Biochemist: The site on this FeoA family protein from Senegalimassilia sets hydrophobic side chains beside acids, arginines and exposed backbone. How does a nanobody cover the greasy parts while satisfying the polar ones?

The target is: MGEYMLLSELARGQAGVVEAVHGEGSVRRHLLDMGLTPNAVVTLQKTAPMGDPIQVTVRGYELTLRLSEADNVLVRALDPQDRPDAPAGADAAHSQADAGTAAAPAA

The starting nanobody is: QVQLQESGGGLVQAGGSLRLSCAVSGSIDGIDFLGWYRQAPGKQREFVASIVDNVIIVYRDSVKGRFTISRDNAKNTVYLQMNSLKPEDTAVYYCNAEMEDEYDGYDSISYWGQGTQVTVSS

The predicted pose of the binder on its target:
């Protein structure tokens, strides 16, 4: 299992699962209408040279967001090392739980 | 209705610590989010930390490892423990609660406290 973070703070190429969307009124509605809904998988594809806006992939299409918009989207980052289909280290979920308390695994 | 009351702000030297509190009262059933935002002069209000569904904790990267959000369910109070404070943490800190409309998941209502000033001097 990955850590929880803001969509705006995913690394390039990193995917996350939407956990929740902050905001009220038109801001939240806009993000949900664009497909950033709970349980959607979102991947940060690229960042403009100035760092804003960002381009993400969600539900099979690309979406451009301002960082201020992406700050409203809470995600659980997907760690390739923690997934069953990872190329190596397809090792136990229990090791993940123990490693989670270490925050910065050396291995 | 939901009411939020913040306390614990103040003036502190860089490297110091403060603990903010936010008492939550009123119709608190259905609150999905409890958290903290901050706003520095001339900047937009920004997310700091939140507790989602009473189990998921999210931090802005710049405060991770220095700030800790927690909740006391018996007291309906949310805390923000701020350690290793830096001048760039200077801001008004706002407590925030959000809940979704039962009939339309696109609608939500956000509640805000009045804010508490945190000033970090070098």
């Amino acid at each position: 299992m990955g850590e929880y973070m803001l969509l705006s703070e995913l690394a390039r190429g990193q995917a996350g699962v939407v956990e929740a969307v902050h905001g009220e009124g038109s801001v939240r509605r806009h993000l949900l209408d664009m497909g950033l809904t709970p349980n959607a998988v979102v991947t940060l594809q690229k960042t403009a040279p100035m760092g804003d806006p960002i381009q993400v992939t969600v539900r099979g299409y690309e979406l451009t967001l301002r960082l201020s918009e992406a700050d409203n989207v809470l995600v659980r980052a997907l760690d390739p090392q923690d997934r069953p289909d990872a190329p190596a280290g397809a090792d136990a979920a229990h090791s993940q739980a123990d490693a989670g308390t270490a925050a910065a695994p050396a291995a | 209705q939901v009411q939020l009351q913040e306390s614990g702000g103040g003036l502190v030297q860089a490297g110091g610590s403060l603990r903010l509190s936010c008492a939550v009262s009123g119709s608190i059933d259905g609150i999905d989010f409890l958290g903290w935002y901050r706003q520095a002069p001339g900047k937009q209000r920004e997310f700091v930390a939140s507790i989602v569904d009473n189990v998921i904790i999210v931090y802005r990267d710049s405060v991770k490892g220095r700030f800790t959000i927690s909740r006391d369910n018996a007291k309906n109070t949310v805390y923000l423990q701020m350690n290793s404070l830096k001048p760039e943490d200077t801001a008004v800190y706002y407590c925030n609660a959000e809940m979704e409309d039962e009939y339309d998941g696109y609608d939500s209502i956000s509640y805000w406290g009045q804010g508490t000033q945190v000033t970090v001097s070098s």

Structural biologist: Every structure and outcome we discuss is computed, so these are plausible predictions that no measurement has verified. Numbering runs sequentially along each chain, without an antibody scheme. Initially, binder F47, I56 and V58 cover a patch formed by target Y4, M5, L6 and L74, and binder R60 pairs with target E9 and D71. CDR3 lies along the target from H22 to D33.

Biochemist: How do G105P and D107Y together change affinity for the target?

Structural biologist: They are predicted to raise it, and both carry forward. In CDR3, P105 keeps the backbone hydrogen bond to target R28. Position 107 trades a salt bridge with target R29 for packing against target G25 and S26. Binder S108 gains a backbone hydrogen bond to target G25, while binder E100 and Y106 lose polar contacts with target R28. Proline may stiffen the loop while tyrosine seats it, but their contributions can't be separated.

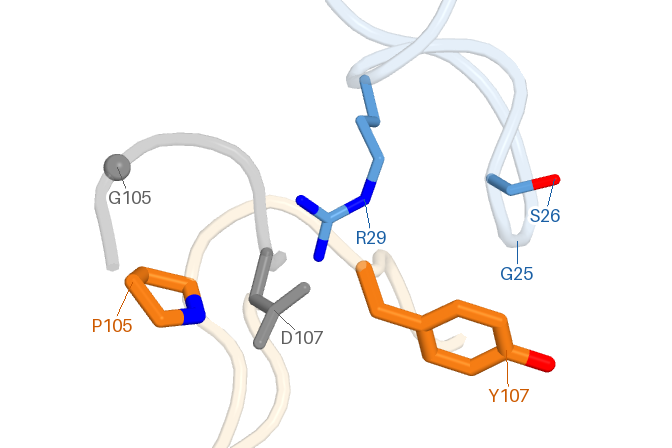
D107Y and G105P near target G25, S26 and R29, with old side chains gray, new ones orange and target residues blue. These views use one predicted model apiece and draw its polar contacts as dashes; a bond that most other predictions lack is treated as absent in the text.

Biochemist: Would the V58I and Y106G mutant be preferred over the best design so far?

Structural biologist: No, it is predicted to bind less well. In CDR2, I58 keeps target Y4, M5 and L74 but loses L6. In CDR3, glycine exchanges the tyrosine's packing against target R29 for a backbone hydrogen bond. Either change of shape could be responsible.

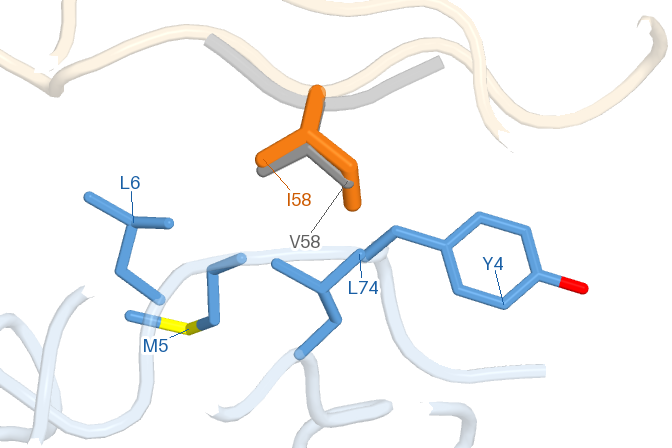
V58I beside target Y4, M5, L6 and L74.

Biochemist: Imagine a version differing only by I56W and I57W. How would its affinity compare?

Structural biologist: Lower, in the model. In CDR2, W56 extends its reach from target Y4 to E19, A20 and L74, while position 57 loses its faint contact with Y4. Binder V52 also comes off target L74, so the bulky rings may disturb existing packing.

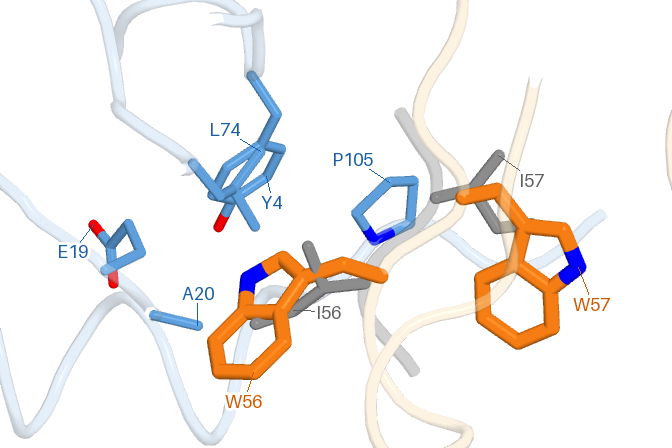
I56W and I57W with target Y4, E19, A20 and L74.

Biochemist: Tell me plainly whether V58I with Y106L helps or harms binding.

Structural biologist: It harms predicted binding. Here I58 touches the same target residues as valine, and L106 still lies against target R29, so the contacts don't explain the loss. Both V58I mutants also remove the binder's Y106, leaving either position a suspect.

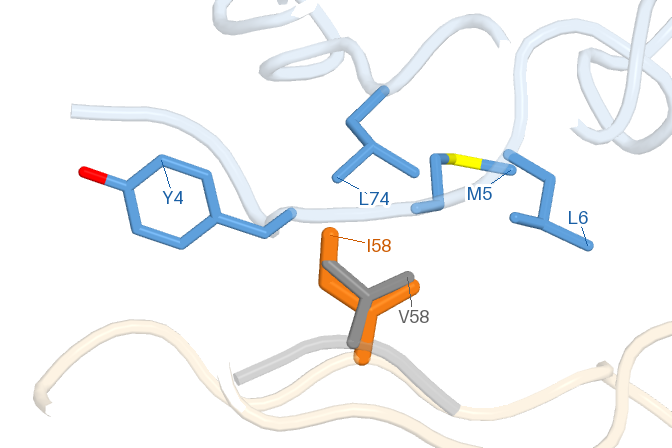
V58I against target Y4, M5, L6 and L74.

Biochemist: What does N54G do to affinity?

Structural biologist: It is expected to leave it about unchanged, so N54 stays. This CDR2 position makes no lasting target contact with either residue, which probably explains the indifference.

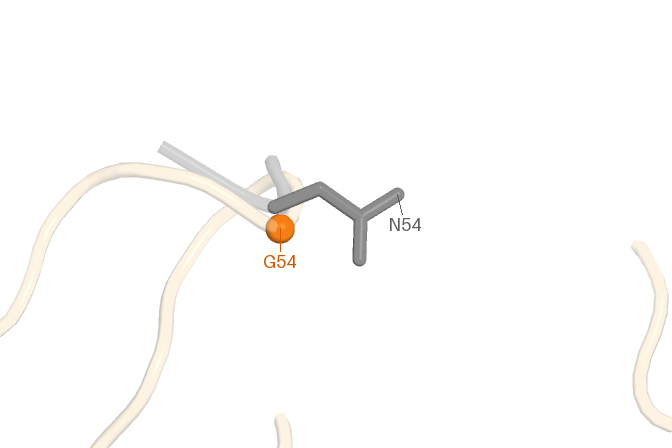
N54G, with no target residue close enough to draw.

Biochemist: Would a mutant with I57N and E98D engage the target better than the best design so far?

Structural biologist: No, its predicted binding is far worse, and the pose shifts. In CDR3, E98 rests against target G23 and hydrogen bonds to its backbone, whereas D98 only grazes target H22 and G23. Aspartate keeps the charge but is one methylene shorter, so reach may be part of the problem. Binder position 57 also loses a marginal contact with target Y4 and may share the blame.

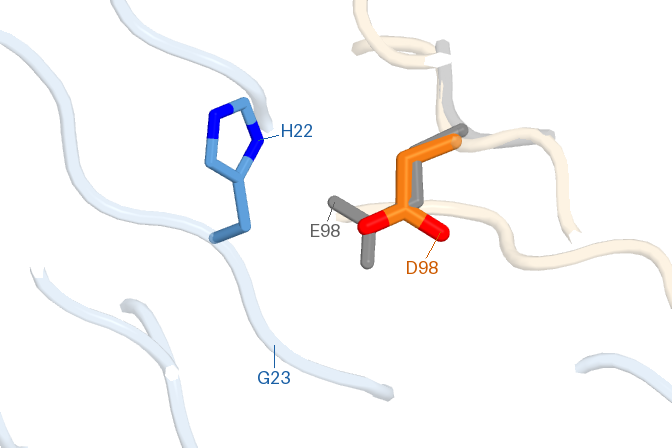
E98D near target H22 and G23, with the old binder laid onto the new pose.

Biochemist: Suppose the only replacement is D104G. Where does affinity land?

Structural biologist: Lower, by prediction. This CDR3 aspartate forms a salt bridge with target R29, which glycine cannot make. The pose shifts, and although binder Y106 picks up target D33, binder Y107 leaves target G25 and S26, and binder S108 loses its backbone bond to G25. The charge pair may help hold the whole loop in place.

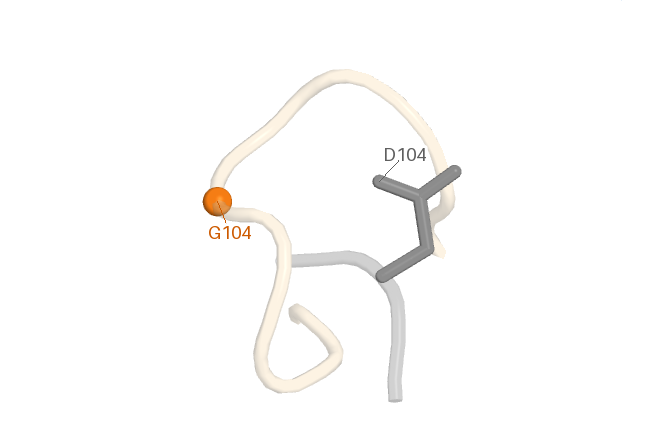
D104G, with the old binder laid onto the new pose and no target residue near enough to draw.

Biochemist: Does D32F help or harm?

Structural biologist: It helps predicted binding, and F32 joins the best design so far. The CDR1 aspartate has no stable partner, while phenylalanine lies against target H22 and R28. Binder S108 also gains contact with that arginine. Histidine and arginine both offer flat faces, which probably suit an aromatic ring.

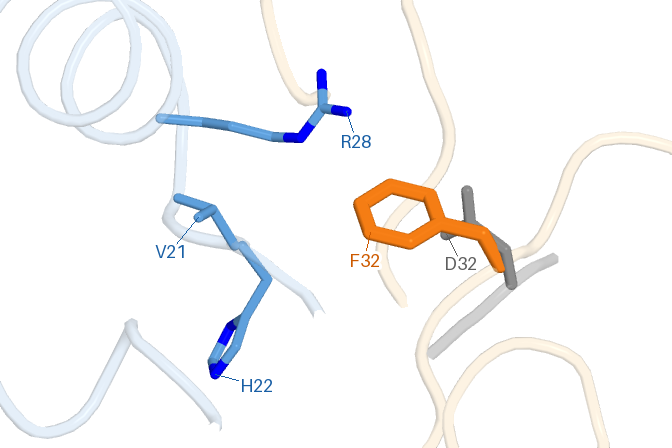
D32F beside target V21, H22 and R28.

Biochemist: How does E100D change affinity?

Structural biologist: Computed affinity is about the same, so E100 remains. In the best design so far this CDR3 glutamate again pairs with target R28, and aspartate keeps the salt bridge. The long, flexible arginine can presumably meet either acid.

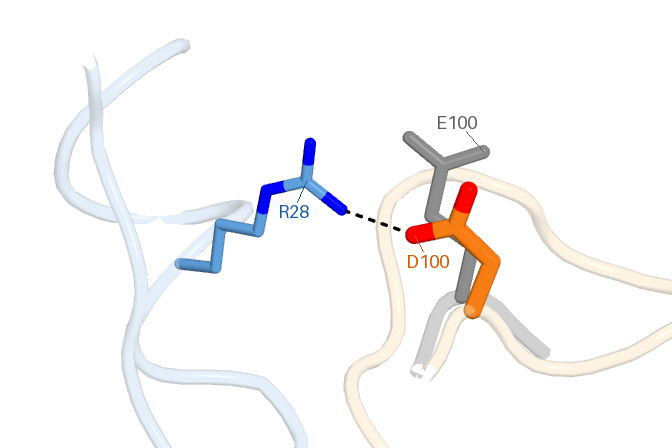
E100D with target R28.

Biochemist: Would the S110E mutant be preferred?

Structural biologist: No, it is predicted to bind much more weakly. In CDR3, S110 sits against target E24. Glutamate keeps that contact and adds a hydrogen bond to the E24 backbone, but it brings two negative charges together. Their repulsion probably outweighs the extra bond.

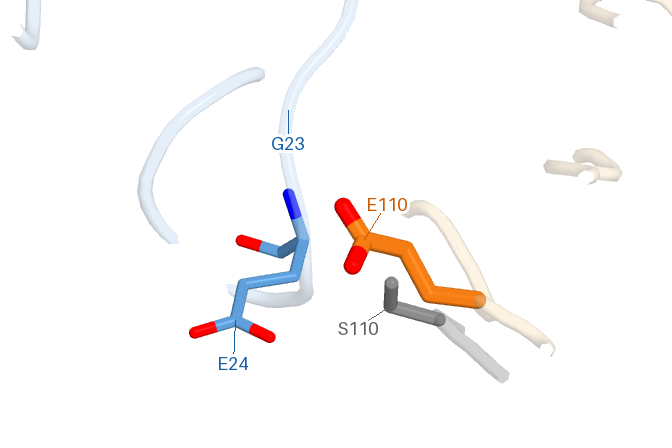
S110E near target G23 and E24.

Biochemist: Picture the best design so far with V58M and Y107N. How would it compare?

Structural biologist: Its predicted affinity is far lower. The model can't place this mutant reliably, so I can't describe new contacts. Binder V58 normally covers target Y4, M5, L6 and L74, and binder Y107 covers target G25 and S26. Disturbing both areas at once may be too much, though either replacement could dominate.

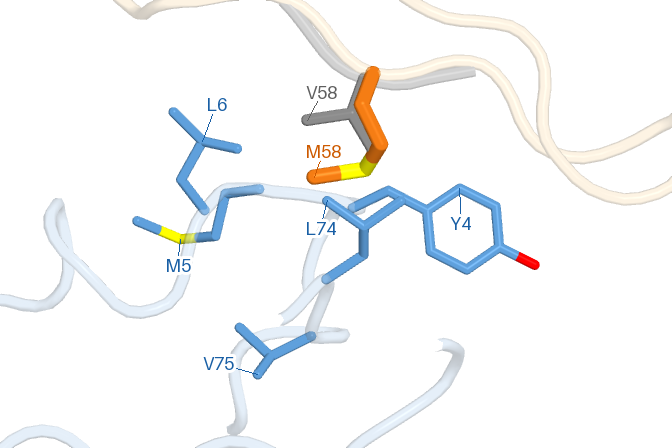
V58M near target Y4, M5, L6, L74 and V75, with the mutant laid onto the earlier design's pose.

Biochemist: Are E98Q and S110K together a help or a harm?

Structural biologist: A large predicted harm, again without a trustworthy pose. In the best design so far, E98 hydrogen bonds to target H22 and the G23 backbone, and S110 touches target E24. Lysine might seem a natural partner for that acid, but any benefit could be hidden by its bulk or by the change at position 98.

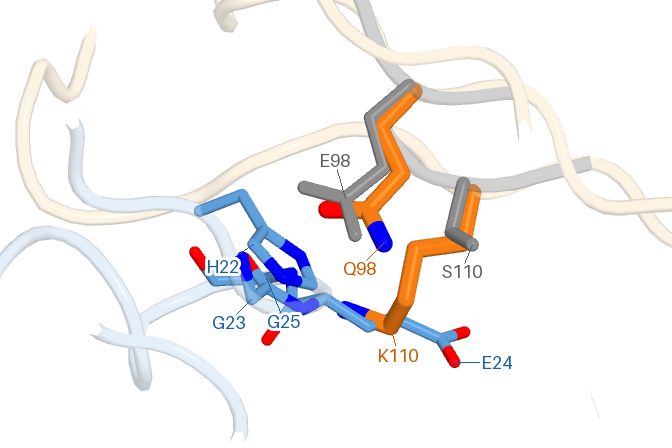
E98Q and S110K near target H22, G23, E24 and G25, with the mutant laid onto the earlier design's pose.

Biochemist: What happens to affinity with D53N and V55E?

Structural biologist: Little change is predicted, and neither is kept. These CDR2 positions have no consistent contact with the target before or after, so moving a negative charge between them apparently matters little.

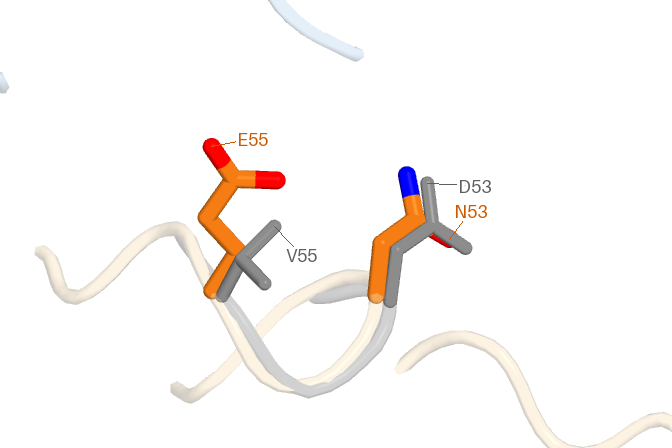
V55E and D53N, with no target residue close enough to show.

Biochemist: Would I56L with E98Q beat the best design so far?

Structural biologist: No, modelled binding is far weaker. L56 still touches target Y4. Q98 keeps the hydrogen bond to the target's G23 backbone but loses its packing there and all contact with target H22. Binder S108 also leaves target R28, while binder S110 gains a hydrogen bond to target E24. Glutamine has glutamate's length without its charge, so I suspect the histidine favors a carboxylate, though I56L may contribute.

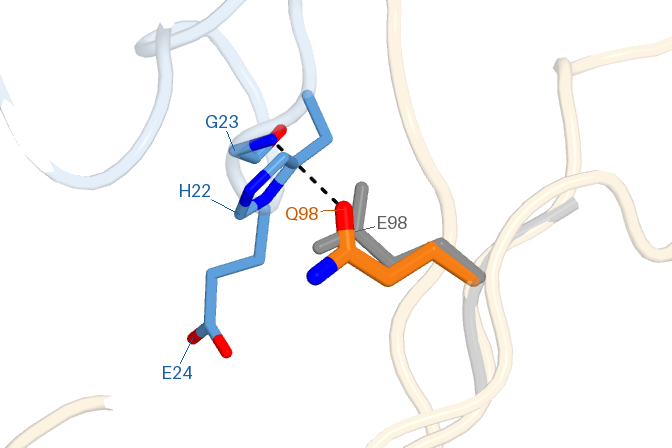
E98Q near target H22, G23 and E24, with the old binder laid onto the new pose.

Biochemist: Take a version differing only by F33V and Y107F. How does its affinity compare?

Structural biologist: It is predicted to be much lower. In CDR1, V33 still meets target H22, though without a ring. F107 leaves target G25 and S26 and merely brushes R29. The tyrosine hydroxyl may help position that side chain, but its removal can't be separated from the smaller residue at 33.

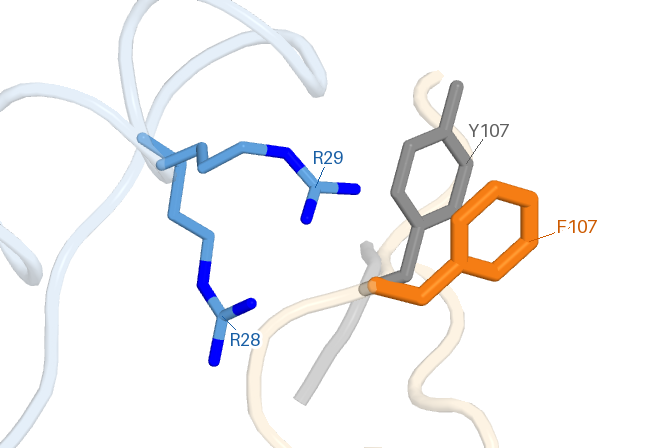
Y107F near target R28 and R29, with the old binder laid onto the new pose.

Biochemist: Plainly, do S50G and S108T help or harm?

Structural biologist: They help, by prediction, and both carry forward. In CDR2, G50 gives up a faint contact with target L74. In CDR3, T108 keeps serine's hydrogen bonds to the target backbone at G23 and G25 but no longer touches R28. Binder R60 gains packing against target L6, binder S110 hydrogen bonds to target E24, and binder D61 no longer holds its negative charge close to target E9. Binder Y106 loses a backbone bond to target R29. The benefit may come from these scattered adjustments, and neither replacement can take sole credit.

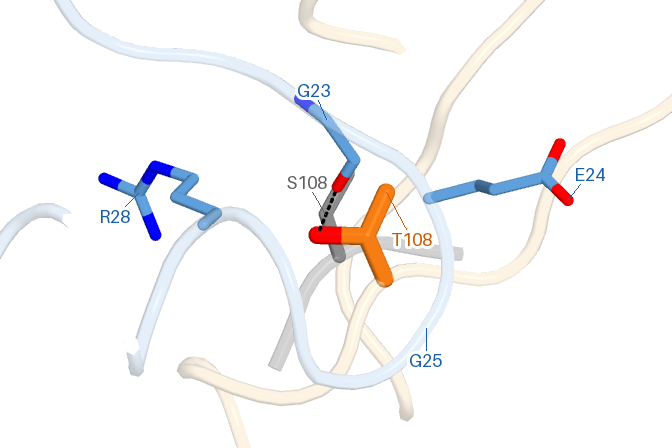
S108T beside target G23, E24, G25 and R28.

Biochemist: How does F33L change affinity?

Structural biologist: It lowers predicted affinity, so F33 stays. Leucine still touches target H22, and binder F47 now does too, but binder V52 loses target A20 and binder S110 loses its hydrogen bond to target E24. A flat ring against the histidine may seat the binder better than a branched aliphatic group, which also fits the mutant containing V33.

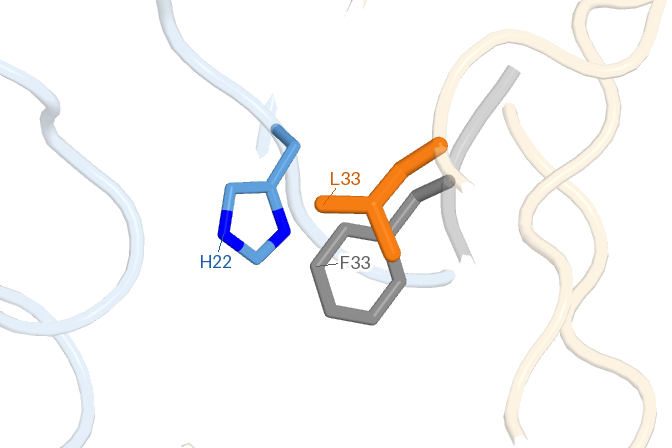
F33L beside target H22.

Biochemist: Which design is best overall?

Structural biologist: The one carrying D32F, S50G, G105P, D107Y and S108T. It is predicted to bind far better than the starting nanobody, and its interface is modelled with confidence.

Its sequence is: QVQLQESGGGLVQAGGSLRLSCAVSGSIDGIFFLGWYRQAPGKQREFVAGIVDNVIIVYRDSVKGRFTISRDNAKNTVYLQMNSLKPEDTAVYYCNAEMEDEYDPYYTISYWGQGTQVTVSS

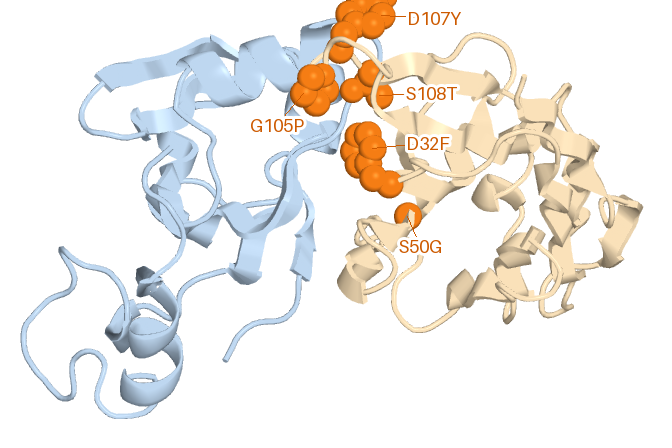
The whole final complex, with the target pale blue, the binder pale orange and the side chains that differ from the start as orange spheres.

Biochemist: So what does this target want from a binder?

Structural biologist: The predictions favor aromatic rings at binder positions 32 and 33 around target H22, and an acid at 104 for target R29, each supported by a single replacement. Along the target's stretch from H22 to S26, they favor glutamate at binder position 98, tyrosine at 107 and small hydroxyl side chains at 108 and 110, with P105 and Y106 against the neighboring arginines. On the hydrophobic patch they favor keeping binder F47, V52, I56 and V58, with R60 pairing with target E9 and D71. Much of that rests on paired replacements or on contacts alone, so it is less certain.

They disfavor an acid at binder position 110 beside target E24, glycine at 104 and an aliphatic residue at 33. The paired mutants also argue against shortening or neutralizing E98, enlarging the residues at 56 to 58, and replacing the tyrosines at 106 and 107. Binder positions 53 to 55 appear tolerant, and either acid serves at 100.